The site on desulfoferrodoxin from Clostridia posed a problem of mixed chemistry: its nonpolar side chains lay among acidic, basic and cysteine residues, mostly on loops. A binder had to cover the nonpolar surface without cutting the neighboring charges off from water or a polar partner.

Target sequence: MVSFYRCELCGNIVGLIKNGGGQLVCCGKHMTKLDANSTDAAQEKHVPLAERKDDKIYVKVGSAEHPMADEHYIEWIAVVTEKGTERVSLSPGEKPEAVFVDKGKATVYAYCNLHGLWKIEI

Starting nanobody (VHH): QVQLVETGGGLVQPGGSLRLSCTASGFNFEYFGMNWVRQAPGKGLEWLSGISGFRGLTSYADSVKGRFTISRDNAKNTLYLQMNSLQPDDTAVYFCAREYGPFIRKTVEGLEYWGQGTQVTVSS

The two are predicted to dock like this:
């Protein structure tokens, strides 16, 4: 299980691999634990869709395609399983899509630079 | 088109105060972080202060902390810099500049949207 945290000042994002009970600090402030699917924005553009086929997971963001403009885009897609985490970084102009090896029960995340963290369980 | 227009510069005596304004248009102002940057004569660009989008979290360079206050009025699409206790080495052209997103990176590197600047001169 990986938790994501963000600095609300600079936007740094870290994945916390092991929770030892300490506090994460960036820019002199406690980092915010990201709560997926909690932003008041269009769910149909942000919640990832995932399809299993031929030992792979095909992800797109979302049921209505998210913008991939310079100032508004999906920055990355990640798949978290018991065995680990895989993350694909995306740039403006790319399609908001990624393909992963299917390693079983997974949480699929997408991160929008303006609207935060979104997820689906598969 | 993104536009940023600074106003409020001028001549002031040491110890004096000025308030700069930066009026924004062409984008959803409240989503984006905003910065103040200055360039003194013969010097490079110096990041001074930033204010994040949405939550309005602020940060300051050590050189201006305690003397300058950044603020924003999202309803008026306007960024402000209140400058107090001005000294001659605060003389510079002051620019506002927009971040790519809501966060403040505390650097001039990669900022692509700038105003034309307003002159502040601190002199007896």
């Amino acid at each position: 299980m990986v938790s994501f945290y963000r600095c609300e000042l600079c936007g740094n994002i870290v994945g916390l691999i092991k929770n030892g009970g300490g506090q994460l600090v960036c820019c002199g402030k406690h980092m915010t634990k990201l709560d997926a699917n909690s932003t008041d924005a269009a769910q149909e553009k942000h919640v990832p869709l995932a399809e299993r086929k031929d030992d792979k997971i095909y992800v797109k963001v979302g049921s209505a395609e998210h913008p991939m403009a310079d100032e508004h885009y999906i920055e990355w897609i990640a798949v978290v399983t018991e065995k680990g985490t895989e993350r694909v970084s995306l740039s403006p102009g790319e399609k908001p899509e990624a393909v992963f090896v299917d390693k079983g029960k997974a949480t699929v995340y997408a991160y929008c630079n303006l609207h935060g963290l979104w997820k689906i369980e598969i | 088109q993104v536009q940023l227009v600074e106003t409020g510069g001028g001549l002031v005596q040491p110890g004096g105060s000025l308030r700069l304004s930066c009026t924004a248009s062409g984008f959803n102002f409240e989503y984006f972080g905003m910065n103040w940057v200055r360039q003194a004569p013969g010097k490079g660009l110096e990041w001074l202060s930033g204010i994040s989008g949405f939550r309005g979290l602020t940060s300051y360079a050590d050189s201006v902390k305690g003397r300058f206050t950044i603020s924003r009025d999202n309803a008026k699409n306007t960024l402000y810099l209140q400058m107090n206790s001005l000294q001659p080495d605060d003389t510079a052209v002051y620019f506002c500049a927009r971040e790519y997103g809501p966060f403040i990176r505390k650097t001039v590197e990669g900022l692509e949207y700038w105003g034309q600047g307003t002159q502040v001169t601190v002199s007896s």

Numbering is sequential along each chain and follows no antibody scheme. The target site comprised R6, C7, G11 and Y111 in strands, and E8, L9, C10, C27, K29, E71, H72, N113 and L114 in loops. At the start, the nanobody's CDR3 lay across target R6 and E8 through G11, CDR2 met E8 and L9, and binder F32, R98 and Y113 gathered around target E71.

All structures and outcomes were computed, not measured, and reflect how a predictive model rated each interface. Each mutant was compared with the parent sequence, meaning the best design up to that point.

## I104→F

The CDR3 edit I104→F ranked far worse than the parent sequence. I104 had rested against target L9 and shared a backbone-to-backbone hydrogen bond with it, whereas the mutant could not be placed reliably. The larger ring may have kept the backbones from pairing.

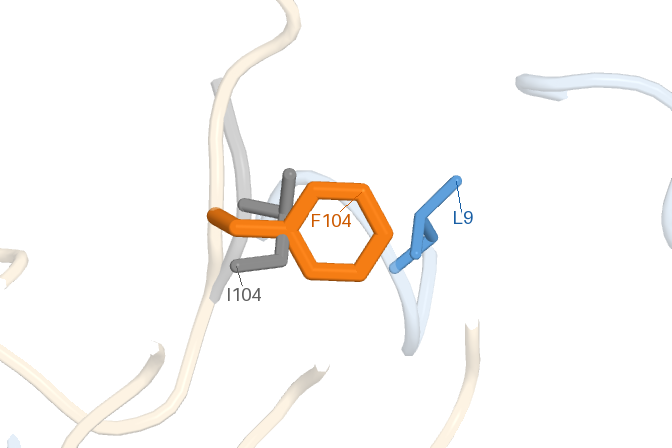
I104→F is overlaid on the parent's pose, with the old side chain in gray, the new one in orange and target L9 in blue. The close-ups each come from a single predicted structure, whose polar contacts are dashed; the discussion ignores those that don't recur across predictions.

## S52→N/S59→K

With S52→N/S59→K in CDR2, the modelled interaction became much weaker. S52 had grazed target E8 and S59 had lain against target L9, but the mutant had no dependable binding geometry. A long, charged lysine may have suited the leucine poorly, although neither edit was tested alone.

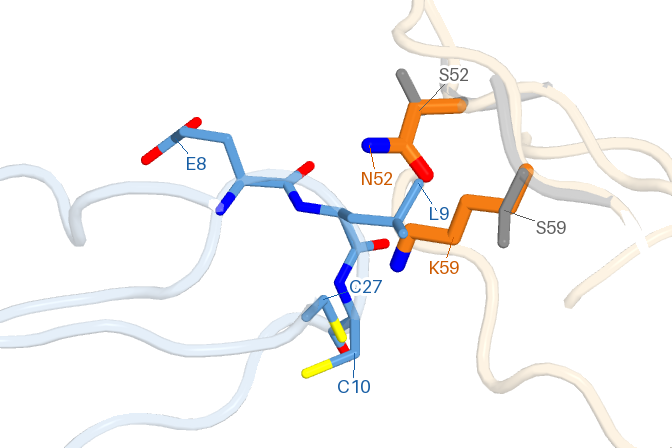
S52→N/S59→K is overlaid on the parent's pose beside target E8, L9, C10 and C27.

## L57→N

L57→N, in CDR2, was expected to reduce affinity sharply. The leucine had leaned on target E8, and with asparagine the complex became uncertain. Glutamate has a nonpolar stem beneath its charge, which a leucine could plausibly cover better than a polar amide could.

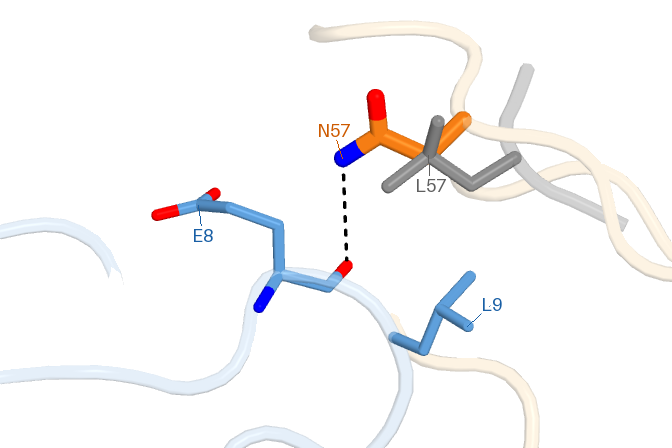
L57→N is shown with target E8 and L9.

## F32→L/F103→Y

The mutant F32→L/F103→Y ranked about level with the parent sequence and was not kept. In CDR1, L32 gave up the contact with target E71 and only brushed L114. In CDR3, Y103 preserved the ring's contacts with target R6 and E8 through G11, adding a hydrogen bond to R6. Elsewhere, binder P102 settled against target L114, while binder Y113 lost its hydrogen bond to E71. Gains and losses may have cancelled.

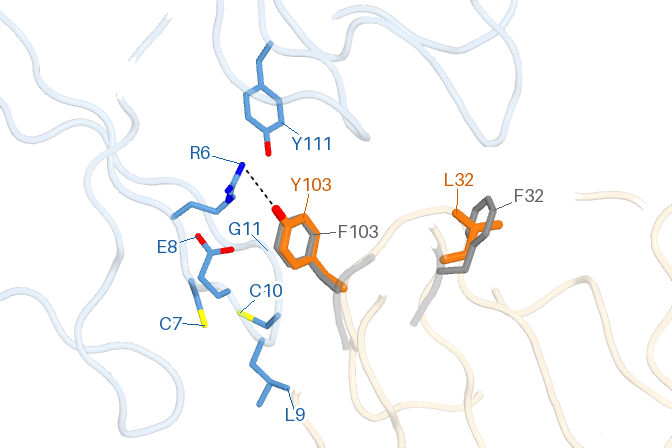
F32→L/F103→Y is shown with target R6 through G11 and Y111.

## P102→T/F103→R

Together, the CDR3 edits P102→T/F103→R were computed to be strongly unfavorable. P102 had made only glancing contact with target N113 and L114, while F103 had covered the stretch around L9. No reliable complex emerged for the mutant. Losing proline may have loosened the loop, or arginine may have been repelled by target R6, but the effects could not be separated.

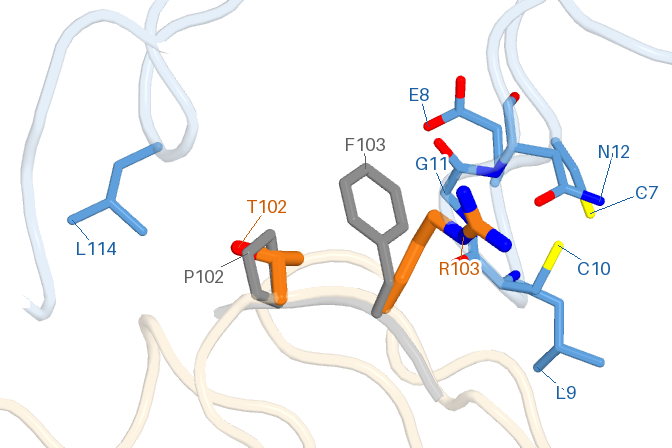
P102→T/F103→R is overlaid on the parent's pose near target C7 through N12 and L114.

## L57→Y

The modelled interaction weakened with L57→Y. The leucine's contact with target E8 gave way to an uncertain placement of the nanobody. Since asparagine had also fared badly, this position appeared to prefer a medium-sized aliphatic side chain to a polar or bulky aromatic one.

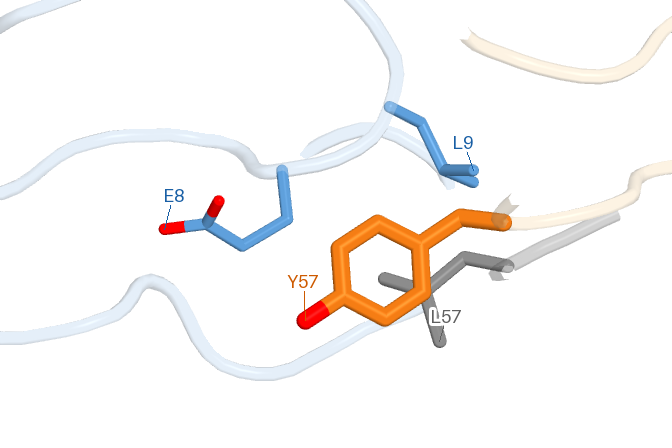
L57→Y appears beside target E8 and L9.

## F54→E

F54→E, in CDR2, left predicted affinity essentially unchanged, and the parent sequence was retained. The phenylalanine had only skimmed target L114, and the glutamate made no persistent contact. The ring probably contributed little in this background, and the new charge could presumably remain in water.

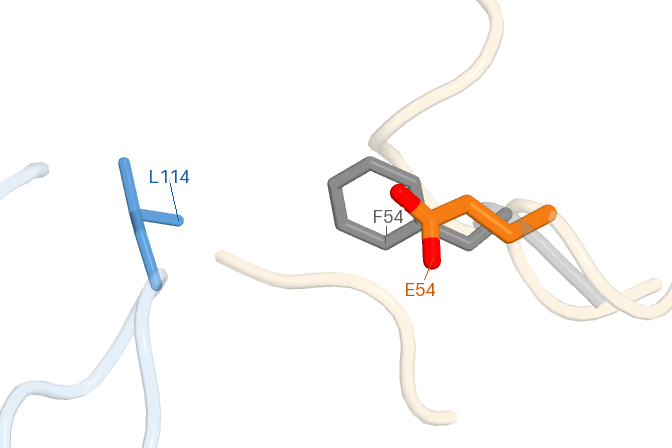
F54→E is shown with target L114.

## F103→V

F103→V ranked far below the parent sequence. Phenylalanine had spanned target R6, E8, L9, C10 and G11, but with valine the binding arrangement was poorly defined. Nonpolar character alone was apparently insufficient without the reach and flat face of a ring.

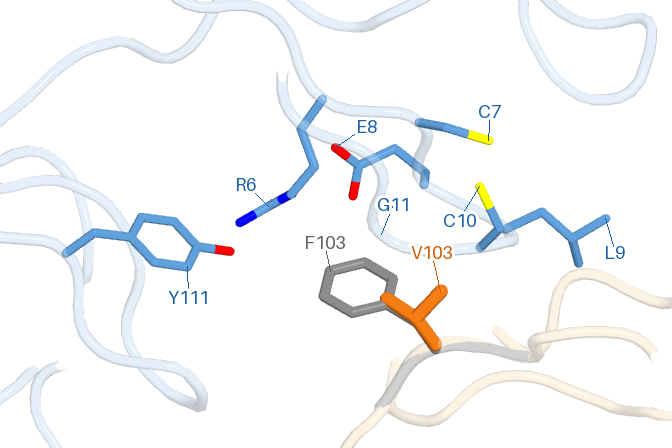
F103→V is overlaid on the parent's pose with target R6 through G11 and Y111.

## S52→T

The CDR2 edit S52→T was expected to enhance affinity and was carried forward. Where serine had scarcely reached target E8, threonine sat against L9. Threonine retains the hydroxyl and adds a methyl group, which probably gave the leucine a nonpolar partner. The gain came despite the loss of the hydrogen bond between binder Y113 and target E71.

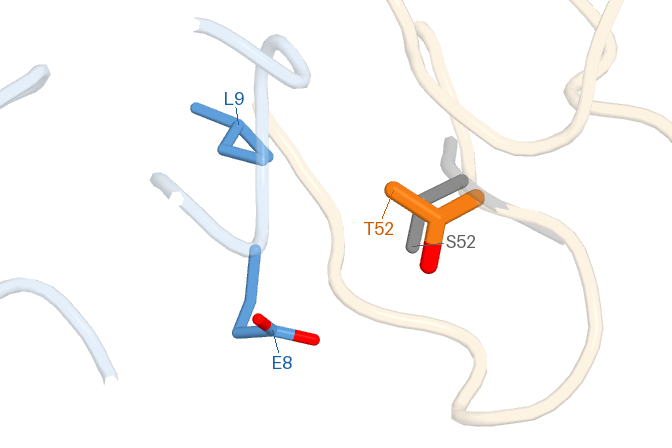
S52→T is shown with target E8 and L9.

## L57→A

Made on the parent sequence containing T52, L57→A ranked worse. The leucine's close contact with target E8 was reduced to faint contacts with E8, L9 and K29. Alanine was probably too short to cover the same surface.

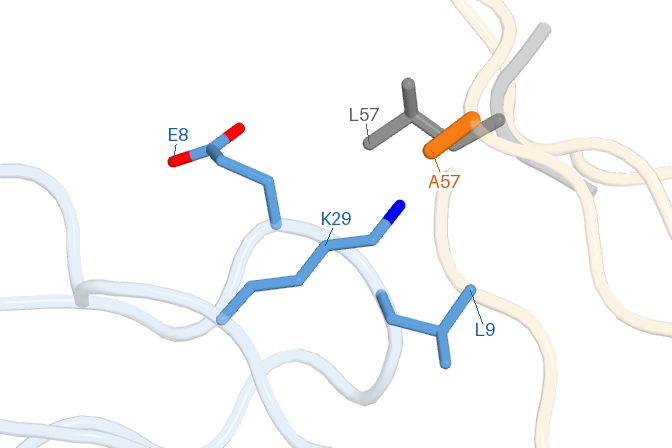
L57→A appears with target E8, L9 and K29.

## L57→A/K106→M

The pair L57→A/K106→M was computed to be favorable, and both edits entered the parent sequence. A57 again made only light contact, here with target E8 and L9. In CDR3, K106 had hardly engaged target L9 and C27, whereas M106 nestled against both. Binder Y31 also gained contact with target E71, and binder F54 with target L114, although binder R55 came near the like charge of target R6.

Because L57→A alone had ranked worse on the same parent, the gain could be assigned to K106→M. Methionine is long and flexible like lysine but uncharged, which likely suited a patch of leucine and cysteine.

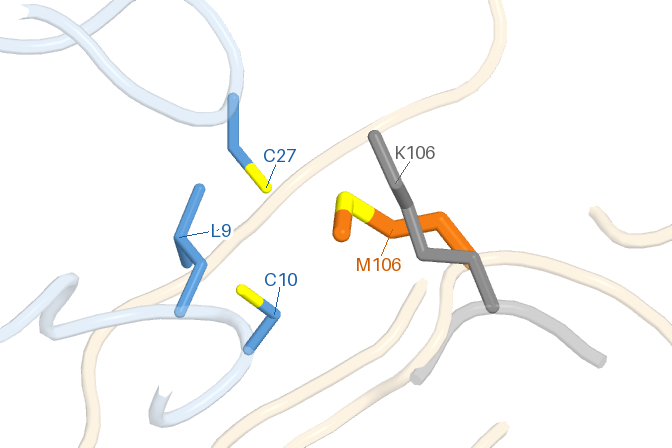
K106→M is shown with target L9, C10 and C27.

## F103→K/I104→W

A much weaker modelled interaction followed F103→K/I104→W. The parent's ring had covered target R6 and E8 through G11, and I104 had paired with the backbone of L9. The mutant found no trustworthy placement. Positive charge near R6 and excess bulk beside L9 were both plausible causes, in line with earlier edits at these positions.

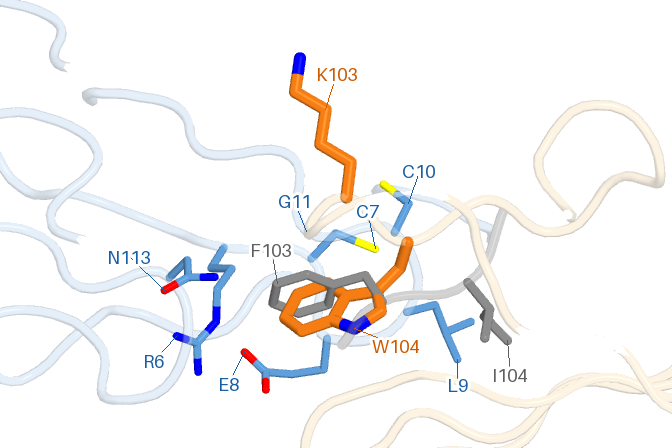
F103→K/I104→W is overlaid on the parent's pose with target R6 through G11 and N113.

## F103→Y

On its own, F103→Y was computed to be roughly neutral, so F103 stayed. Tyrosine covered the same target residues, R6 and E8 through G11, and added a hydrogen bond to target Y111. That bond may only have repaid the cost of removing the hydroxyl from water, leaving the shared ring as the feature that mattered.

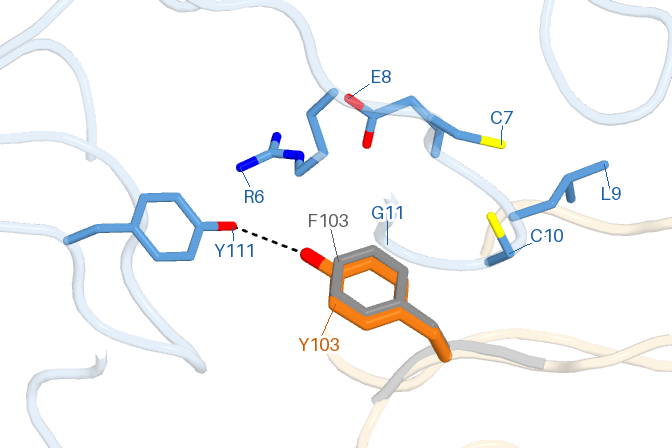
F103→Y appears with target R6 through G11 and Y111.

## F32→W/T52→S

F32→W/T52→S was expected to reduce affinity greatly. W32 lay against target E71 as phenylalanine had, while S52 let go of L9 and merely grazed E8. Binder A57 gained contact with target E8, but binder P102 lost its contact with target L114. Undoing the favorable threonine probably explained part of the decline, and the tryptophan's share remained unknown.

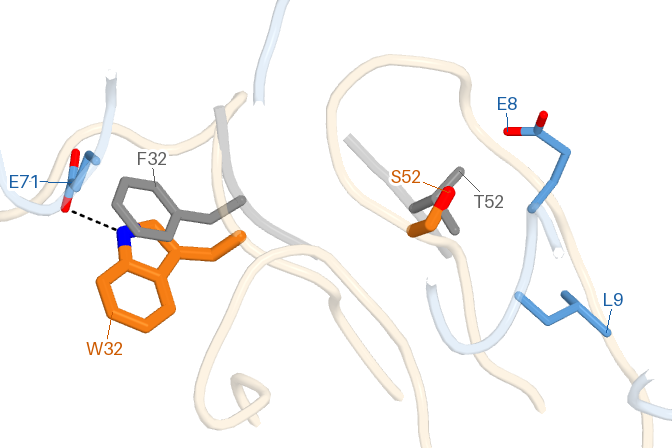
F32→W/T52→S is shown with target E8, L9 and E71.

## Y31→V/F103→Y

The mutant Y31→V/F103→Y ranked worse. In CDR1, Y31 had rested on both target E71 and L114, which valine only just reached. Y103 still covered target E8 through G11 but no longer R6, and binder P102 lost contact with L114. Since F103→Y alone had been neutral, the shortened side chain at position 31 was the likelier cause.

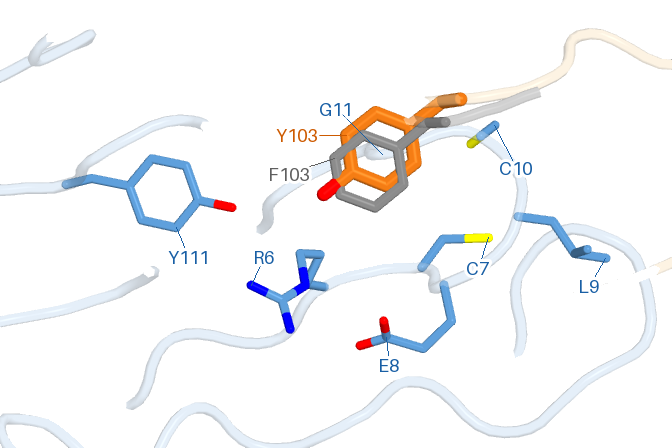
The F103→Y edit is shown with target R6 through G11 and Y111.

## Y31→L

Y31→L was computed to be unfavorable. Leucine maintained the contact with target L114 but lost the one with E71. Tyrosine, with a longer reach and a polar tip on its ring, seemed better suited to lying between a leucine and a glutamate.

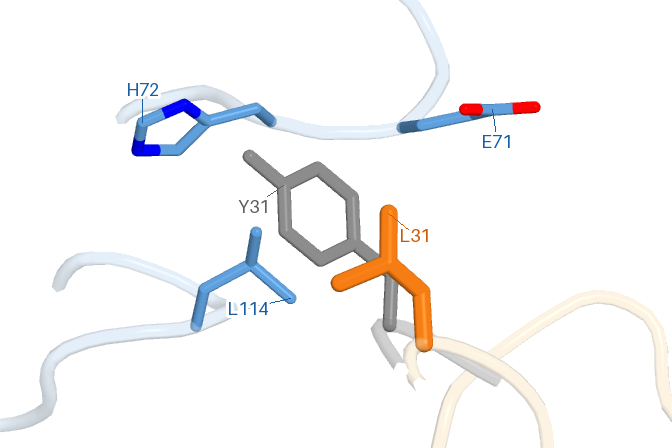
Y31→L appears with target E71, H72 and L114.

## Y31→I/F103→M

The modelled interaction grew far weaker with Y31→I/F103→M. I31 held target L114 but not E71, and M103 covered target L9, C10 and G11 but not R6 or E8. Binder M106 also came away from L9. Each replacement covered less of the target than the ring it displaced, so both may have contributed.

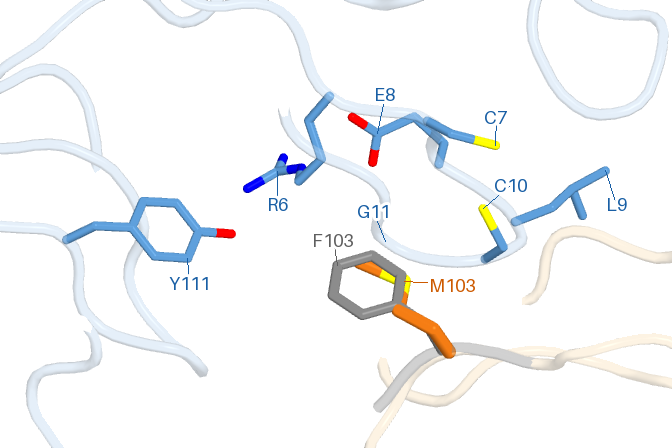
The F103→M edit is shown with target R6 through G11 and Y111.

## F54→I

F54→I ranked far better than the parent sequence and was adopted. Both side chains lay against target L114, so that contact alone did not explain the difference. Nearby, binder R55 gained a hydrogen bond to the backbone of L114, and binder A57 closed onto target E8. The more compact isoleucine may have let CDR2 sit closer while preserving a nonpolar contact that glutamate, in the earlier background, had not made.

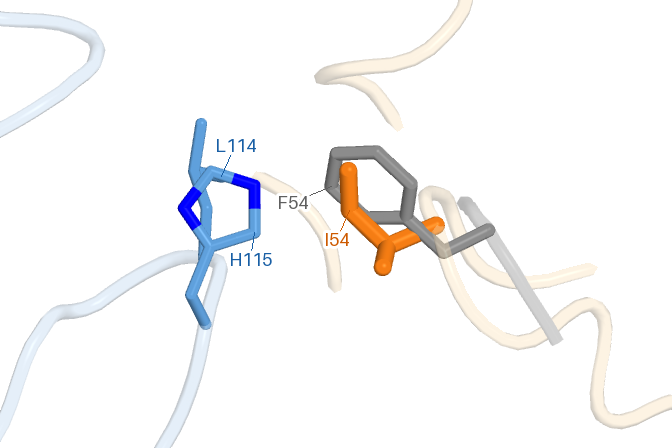
F54→I is shown with target L114 and H115.

## The resulting design

The best design overall carried S52→T/F54→I/L57→A/K106→M. It ranked far better than the start, and its interface was predicted with confidence.

Final sequence: QVQLVETGGGLVQPGGSLRLSCTASGFNFEYFGMNWVRQAPGKGLEWLSGITGIRGATSYADSVKGRFTISRDNAKNTLYLQMNSLQPDDTAVYFCAREYGPFIRMTVEGLEYWGQGTQVTVSS

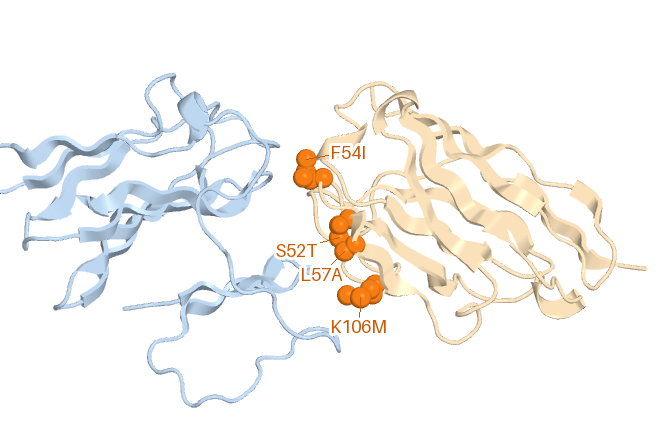
The whole final complex is shown with the target in pale blue, the binder in pale orange and the side chains that differ from the start as orange spheres.

## What the predictions favored

The predictions favored a binder that surrounded target L9 with compact or flexible uncharged side chains. These were threonine at binder position 52, serine at 59, methionine at 106, which also reached target C27, and isoleucine at 104, which paired with the L9 backbone. Position 103 called for an aromatic ring, either phenylalanine or tyrosine, across target R6 and E8 through G11.

Around target L114, the preferred arrangement was binder I54 alongside P102, with Y31 extending to target E71, where F32 also lay. Polar contacts completed the modelled interface, although they were not tested by edits. Binder R55 formed a salt bridge with target E8 and a hydrogen bond to the L114 backbone despite lying near R6, and the backbone of binder T58 bonded to target K29. At position 57, leucine outranked every single replacement, and alanine was carried forward only in company with M106.

The predictions argued against replacing the rings at 31 or 103 with nonaromatic side chains, adding aromatic bulk at 104, and placing asparagine or tyrosine at 57. Less directly, they also disfavored positive charge against the patch around target L9. An extra hydrogen bond from position 103 brought no clear predicted gain, whereas closer nonpolar coverage of L9 did.